# Substitutions in a minibinder against a Dabb family protein

The target is a Dabb family protein from Flavobacteriaceae.

Target sequence: MKVDSNNFEPTFVHNVYFWLKNPNSEDDKKVFKTSLRKFLDASKYANTNFIGVAPNATRDVVDGSFTFSLLVSFTSVENQQKYQDEEAHLTFIEESAHLWDKVVVYDSTTI

Starting binder sequence: GHHSWRLVMTRNPDLSPEEERAALRRLRRMIRRFRRRYRRAARRARRSGSSRDIRRARRDLRRLYQVEFGMFMFRRFGFEVEIED

Nothing here is measured in a laboratory: every structure and every effect on binding is a computed prediction.

## The first strand and neighbouring helix

The binder's His3, in a loop, hydrogen-bonds to the backbone of target Thr109 and Thr110 and rests against Ile111. Its Leu7, in the first strand, pairs with and packs against target Val105. Do p.His3Asn and p.Leu7Met together raise binding?

Prediction: They do, and this candidate becomes the template, the design on which further substitutions are made. Asn3 and Met7 keep only the backbone bonds to target Thr109 and Val105. Losing contacts does not explain the gain, and neither substitution can be credited alone.

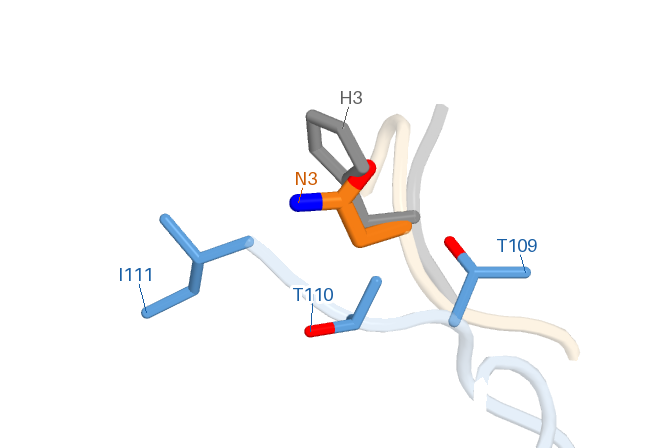
The binder's p.His3Asn beside target Thr109, Thr110 and Ile111, with the old side chain gray, the new one orange and target residues blue. These views use one predicted model apiece and draw its polar contacts as dashes; only those that persist from model to model count as bonds in the text.

On the same strand, binder Trp5 pairs with and leans on target Asp107, while Arg62, in the second helix, lies against target Phe12 and Val77. Is binding tighter or looser after p.Trp5Phe and p.Arg62Asn?

Prediction: Tighter, so both enter the template. Phe5 retains just the backbone bond. Asn62 still touches target Val77 and hydrogen-bonds to Gln80, while binder Tyr65 and Gln66 gain bonds to target Asp85 and Gln80. A short amide may suit this polar patch, though Phe5 could also contribute.

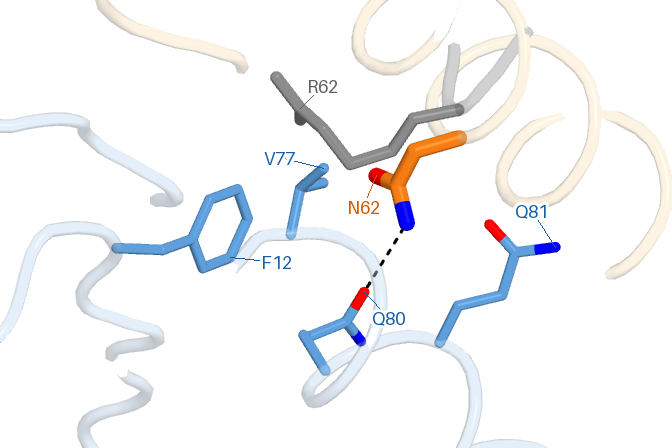
The binder's p.Arg62Asn with target Phe12, Val77, Gln80 and Gln81.

Binder Arg11, on the first strand, pairs with and packs on target Asp101, bonds to the backbone of Ala97 and Trp100, and sits near the like-charged Lys21. In the helix, binder Gln66 bonds to target Gln80 and Gln84. Do p.Arg11Gln and p.Gln66Thr do anything to binding?

Prediction: Yes, they weaken it, and the template stands. Gln11 holds only the backbone pairing, and Thr66 merely grazes target Asp107. Threonine is probably too short to reach the two glutamines, but either substitution could be responsible.

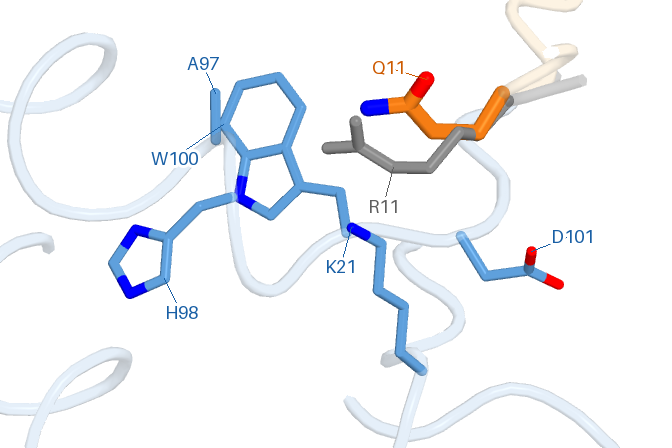
The binder's p.Arg11Gln with target Lys21, Ala97, Trp100 and Asp101.

Binder Phe5 meets the target only through its backbone bond to Asp107. Can you say whether p.Phe5Ser raises binding?

Prediction: It doesn't; it lowers it, so Phe5 stays. The backbone bond survives and binder Gln66 gains a bond to target Asp107, but binder Asn62 and Tyr65 lose theirs to target Gln80 and Asp85. The ring may help position the binder's helix against its strand.

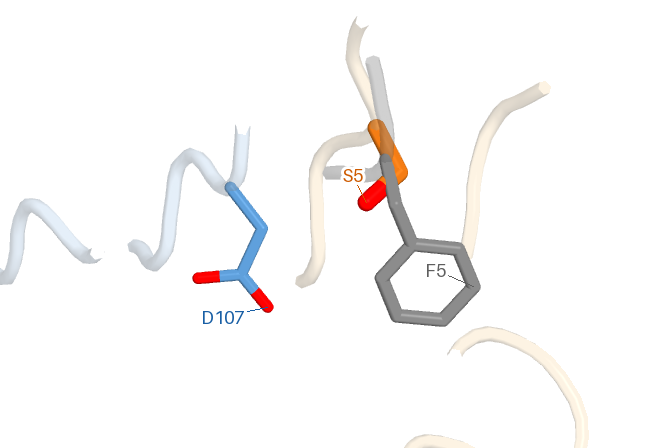
The binder's p.Phe5Ser beside target Asp107.

## The second helix and the target's polar surface

Binder Arg58 and Arg76, far apart on the second helix, form salt bridges with target Glu78 and Glu94, respectively. Tighter or looser after p.Arg58Trp and p.Arg76Gln?

Prediction: Much looser, and the pair is dropped. Trp58 lies against target Glu78, and Gln76 finds no lasting partner. Neutral side chains cannot complement these carboxylates as arginine does, which probably accounts for the loss.

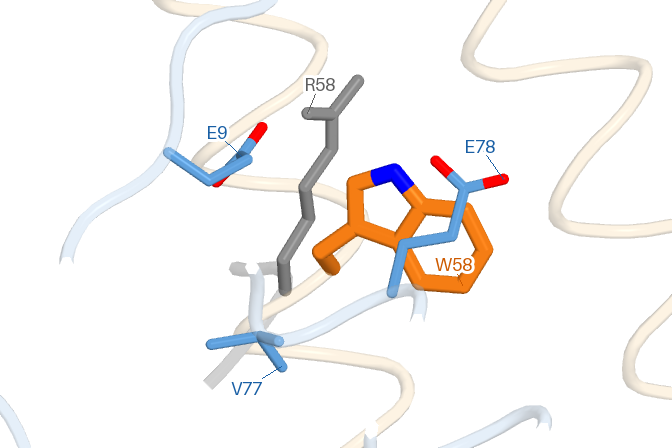
The binder's p.Arg58Trp with target Glu9, Val77 and Glu78.

Midway along that helix, binder Tyr65 packs against target Gln81, Gln84 and Asp85 and hydrogen-bonds to the last. Does p.Tyr65Arg affect binding at all?

Prediction: Yes, it strengthens it, and Arg65 joins the template. Only the packing on target Gln81 remains, so the contacts do not explain the gain. Positive charge near target Asp85 might help, although no salt bridge appears.

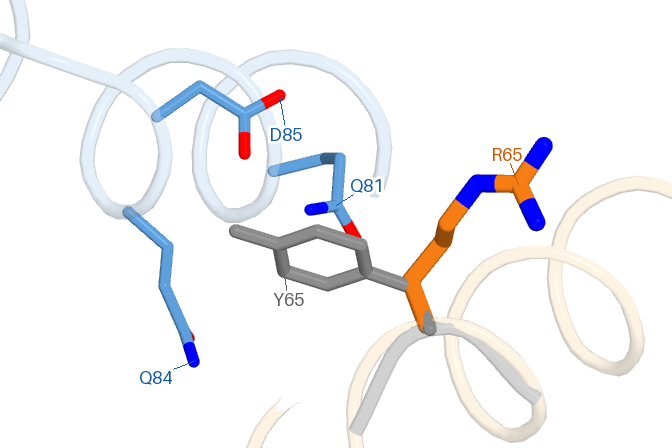
The binder's p.Tyr65Arg with target Gln81, Gln84 and Asp85.

Binder Val8, on the first strand, sits against target Val104. In this template, binder Asn62 touches target Val77 and bonds to both Gln80 and Gln81. Do p.Val8Thr and p.Asn62Ser raise binding?

Prediction: They don't; they lower it, and neither is kept. Thr8 contacts target Lys102 as well as Val104, but Ser62 only brushes its three neighbours. The missing amide bonds are a plausible cause, though the new hydroxyl beside a greasy valine may also cost something.

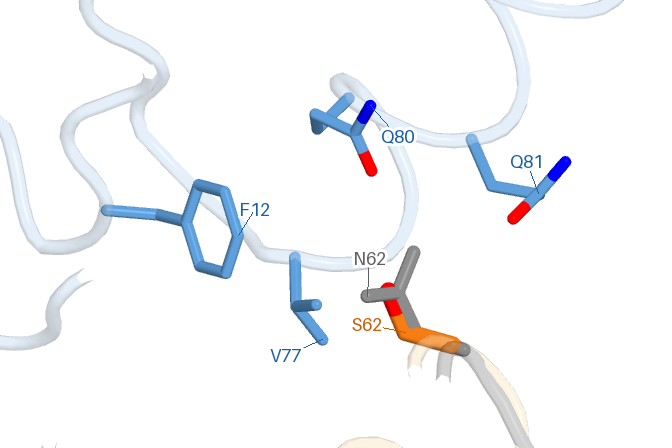
The binder's p.Asn62Ser with target Phe12, Val77, Gln80 and Gln81.

Binder Ser4, on the first strand, skims target Asp107 and Ser108, while binder Arg58 both packs and forms a salt bridge with target Glu78. Is binding tighter or looser after p.Ser4Glu and p.Arg58Phe?

Prediction: Looser, leaving the template unchanged. Glu4 makes the same faint contacts, and Phe58 hardly reaches target Val77 and Gln81. The lost salt bridge is the likelier cause, but an acid near target Asp107 could add repulsion.

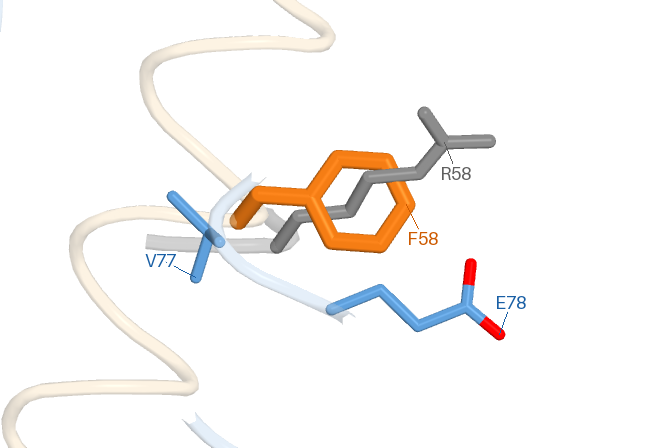
The binder's p.Arg58Phe with target Val77 and Glu78.

## Side chains along the strands and helix

Return to binder Val8 and its contact with target Val104. Does p.Val8Trp make any difference to binding?

Prediction: Yes, it weakens it, so valine remains. Trp8 still meets target Val104, which binder Arg6 now touches too. The contacts show no clear cause; perhaps a compact, branched side chain fits the paired strands better than a bulky ring.

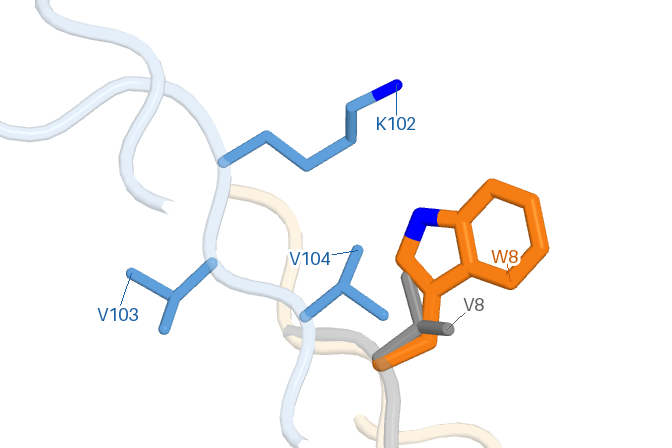
The binder's p.Val8Trp with target Lys102, Val103 and Val104.

The only steady partner of binder Arg65 is target Gln81. Would you expect p.Arg65Val to raise binding?

Prediction: It doesn't; it lowers it sharply, and Arg65 stays. Val65 still packs on target Gln81, while binder Arg58 loses its packing on target Glu78. Since arginine outperforms both tyrosine and valine, its length or charge probably matters more than simply touching that glutamine.

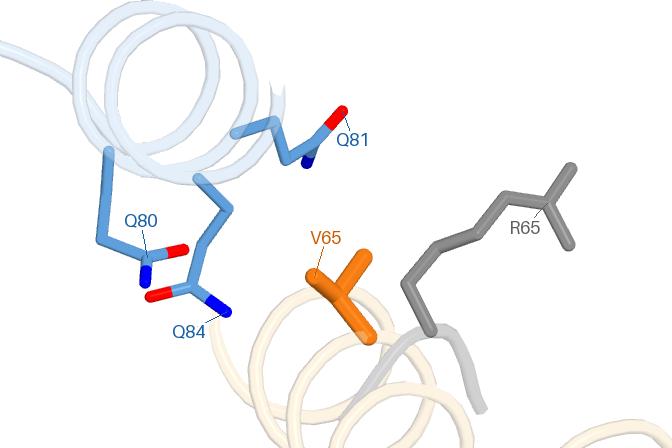
The binder's p.Arg65Val with target Gln80, Gln81 and Gln84.

Binder Arg11 engages target Ala97, Trp100 and Asp101, close to Lys21, whereas binder Ile83, on the second strand, has no regular target contact. Tighter or looser after p.Arg11Asn and p.Ile83Val?

Prediction: Neither, really, so the template holds. Val83 also stays clear of the target. Asn11 keeps both pairing and packing with target Asp101, shedding the other bonds along with the like-charge encounter, and these effects may cancel. This hints that Thr66 drives the loss seen earlier with Gln11, though asparagine and glutamine need not behave alike.

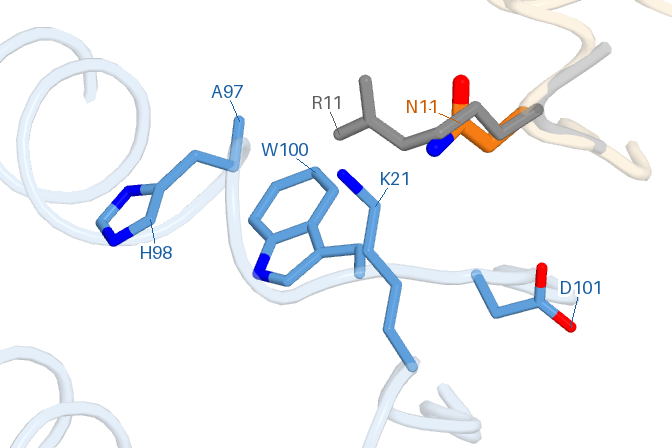
The binder's p.Arg11Asn with target Lys21, Ala97, Trp100 and Asp101.

## The helix from the glutamine patch to the hydrophobic patch

Binder Asn62 bonds to target Gln80 and Gln81 beside Val77, and farther along the helix, binder Met73 nestles against target Ile93 and Trp100. Do p.Asn62Ser and p.Met73Ile change binding at all?

Prediction: Yes, they weaken it greatly, and both are discarded. Ser62 retains the bond to target Gln80, while Ile73 scarcely touches Ile93 and misses Trp100. The drop exceeds that of the other Ser62 candidate, suggesting that methionine's flexible reach matters, although it is not tested alone.

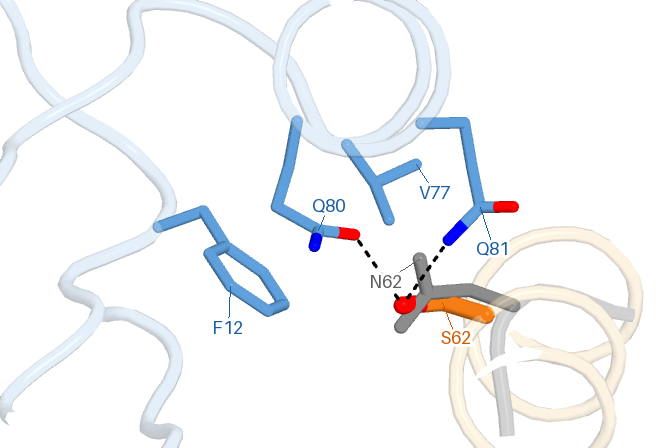
The binder's p.Asn62Ser, here made alongside p.Met73Ile, with target Phe12, Val77, Gln80 and Gln81.

Binder Arg65 rests on target Gln81, and binder Phe77, also in the helix, covers target Ile93, Glu94 and Ala97. Can you say whether p.Arg65Ala and p.Phe77Asn raise binding?

Prediction: They don't; they lower it steeply, and the template is retained. Ala65 makes a backbone hydrogen bond with target Gln84, and Asn77 only grazes Ile93 and Ala97. The salt bridge from binder Arg76 to target Glu94 also disappears. Uncovering hydrophobic surface probably hurts, but losing Arg65 could explain much of the drop, as Val65 shows.

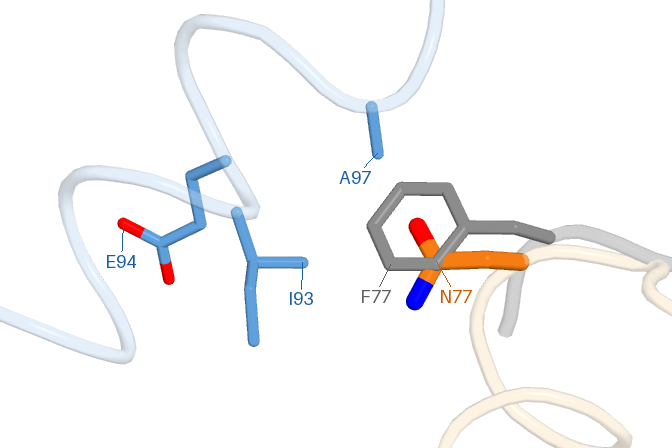
The binder's p.Phe77Asn with target Ile93, Glu94 and Ala97.

In the same helix, binder Arg59 has no consistent target partner, and binder Phe72 lies on target Leu90. Is binding tighter or looser after p.Arg59Glu and p.Phe72Tyr?

Prediction: Neither, really, and the pair is not adopted. Glu59 skims target Val77 and Thr109, and Tyr72 lightly touches Leu90 and Glu94, while binder Phe69 slips off target Ile93. Both positions may lie near the tolerant rim of the interface, unless their effects offset each other.

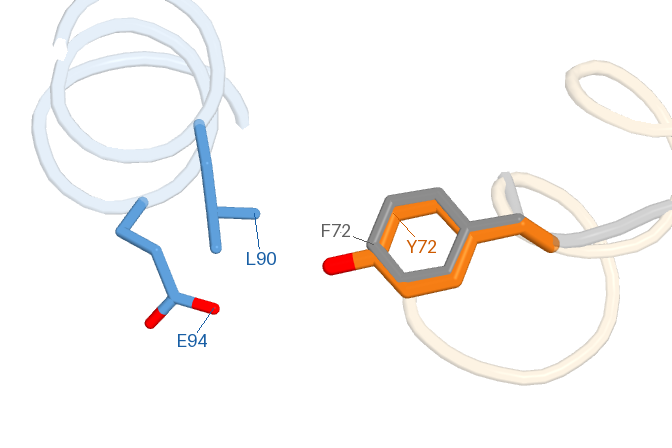
The binder's p.Phe72Tyr with target Leu90 and Glu94.

Consider again binder Arg11, bonded to target Ala97, Trp100 and Asp101, and binder Phe77, against target Ile93, Glu94 and Ala97. Do p.Arg11Asn and p.Phe77Trp do anything to binding?

Prediction: Not really, the pair is neutral and is set aside. Asn11 again holds target Asp101, while Trp77 preserves the phenylalanine's contacts and adds target His98. A larger ring seems to fit here without offering an advantage.

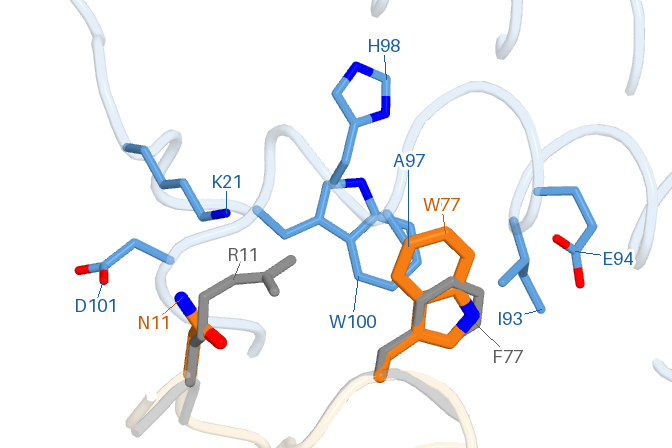
The binder's p.Arg11Asn and p.Phe77Trp with target Lys21, Ile93, Glu94, Ala97, His98, Trp100 and Asp101.

Binder Arg58 and Arg76 still form their salt bridges with target Glu78 and Glu94. Do p.Arg58Met and p.Arg76Ser raise binding?

Prediction: They don't; they lower it, so both arginines remain. Met58 packs against target Val77 and Glu78, and Ser76 makes no sustained contact. The loss is smaller than with Trp58 and Gln76, perhaps because flexible methionine fits better, but packing apparently cannot replace the two charge pairs.

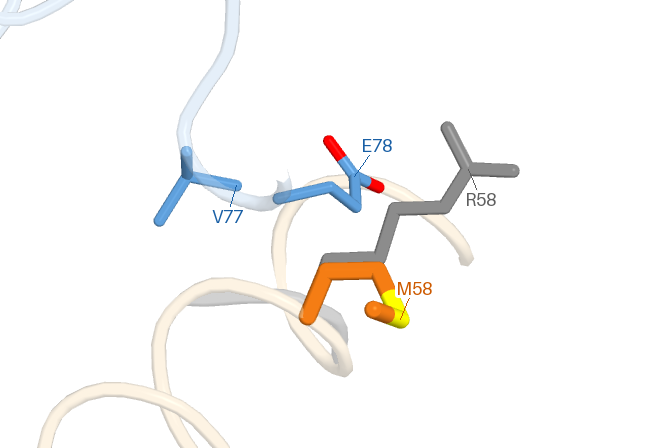
The binder's p.Arg58Met with target Val77 and Glu78.

## What the target wants from a binder

The best design carries p.His3Asn, p.Trp5Phe, p.Leu7Met, p.Arg62Asn and p.Tyr65Arg. It is predicted to bind far better than the starting design, with a confidently modelled interface.

Final binder sequence: GHNSFRMVMTRNPDLSPEEERAALRRLRRMIRRFRRRYRRAARRARRSGSSRDIRRARRDLNRLRQVEFGMFMFRRFGFEVEIED

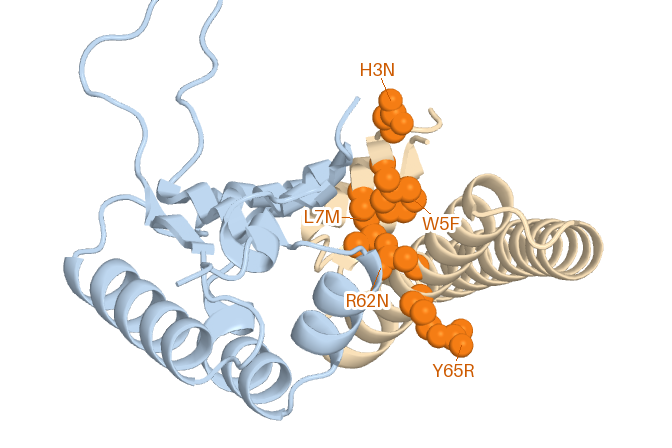
The whole final complex, with the target pale blue, the binder pale orange and side chains that differ from the start as orange spheres.

The predictions favor a strand that pairs through binder positions 3, 5, 7, 9 and 11 with the backbone of target Thr109, Asp107, Val105, Val103 and Asp101. Side chains still count there: binder position 5 prefers an aromatic ring to serine, and position 8 prefers compact valine to tryptophan. Position 11 appears to tolerate asparagine.

On the binder's helix, they favor arginine at 65, and, on the evidence of paired substitutions, arginines at 58 and 76 facing target Glu78 and Glu94, plus amides at 62 and 66 for target Gln80, Gln81 and Gln84. The target's Leu90, Ile93, Ala97 and Trp100 take hydrophobic cover from binder Phe69, Phe72, Met73, Phe77 and Phe79, although 69 and 79 are never varied.

The predictions argue against neutralizing those helix arginines, shortening the amides, or putting isoleucine at binder position 73 or a small polar residue at 77.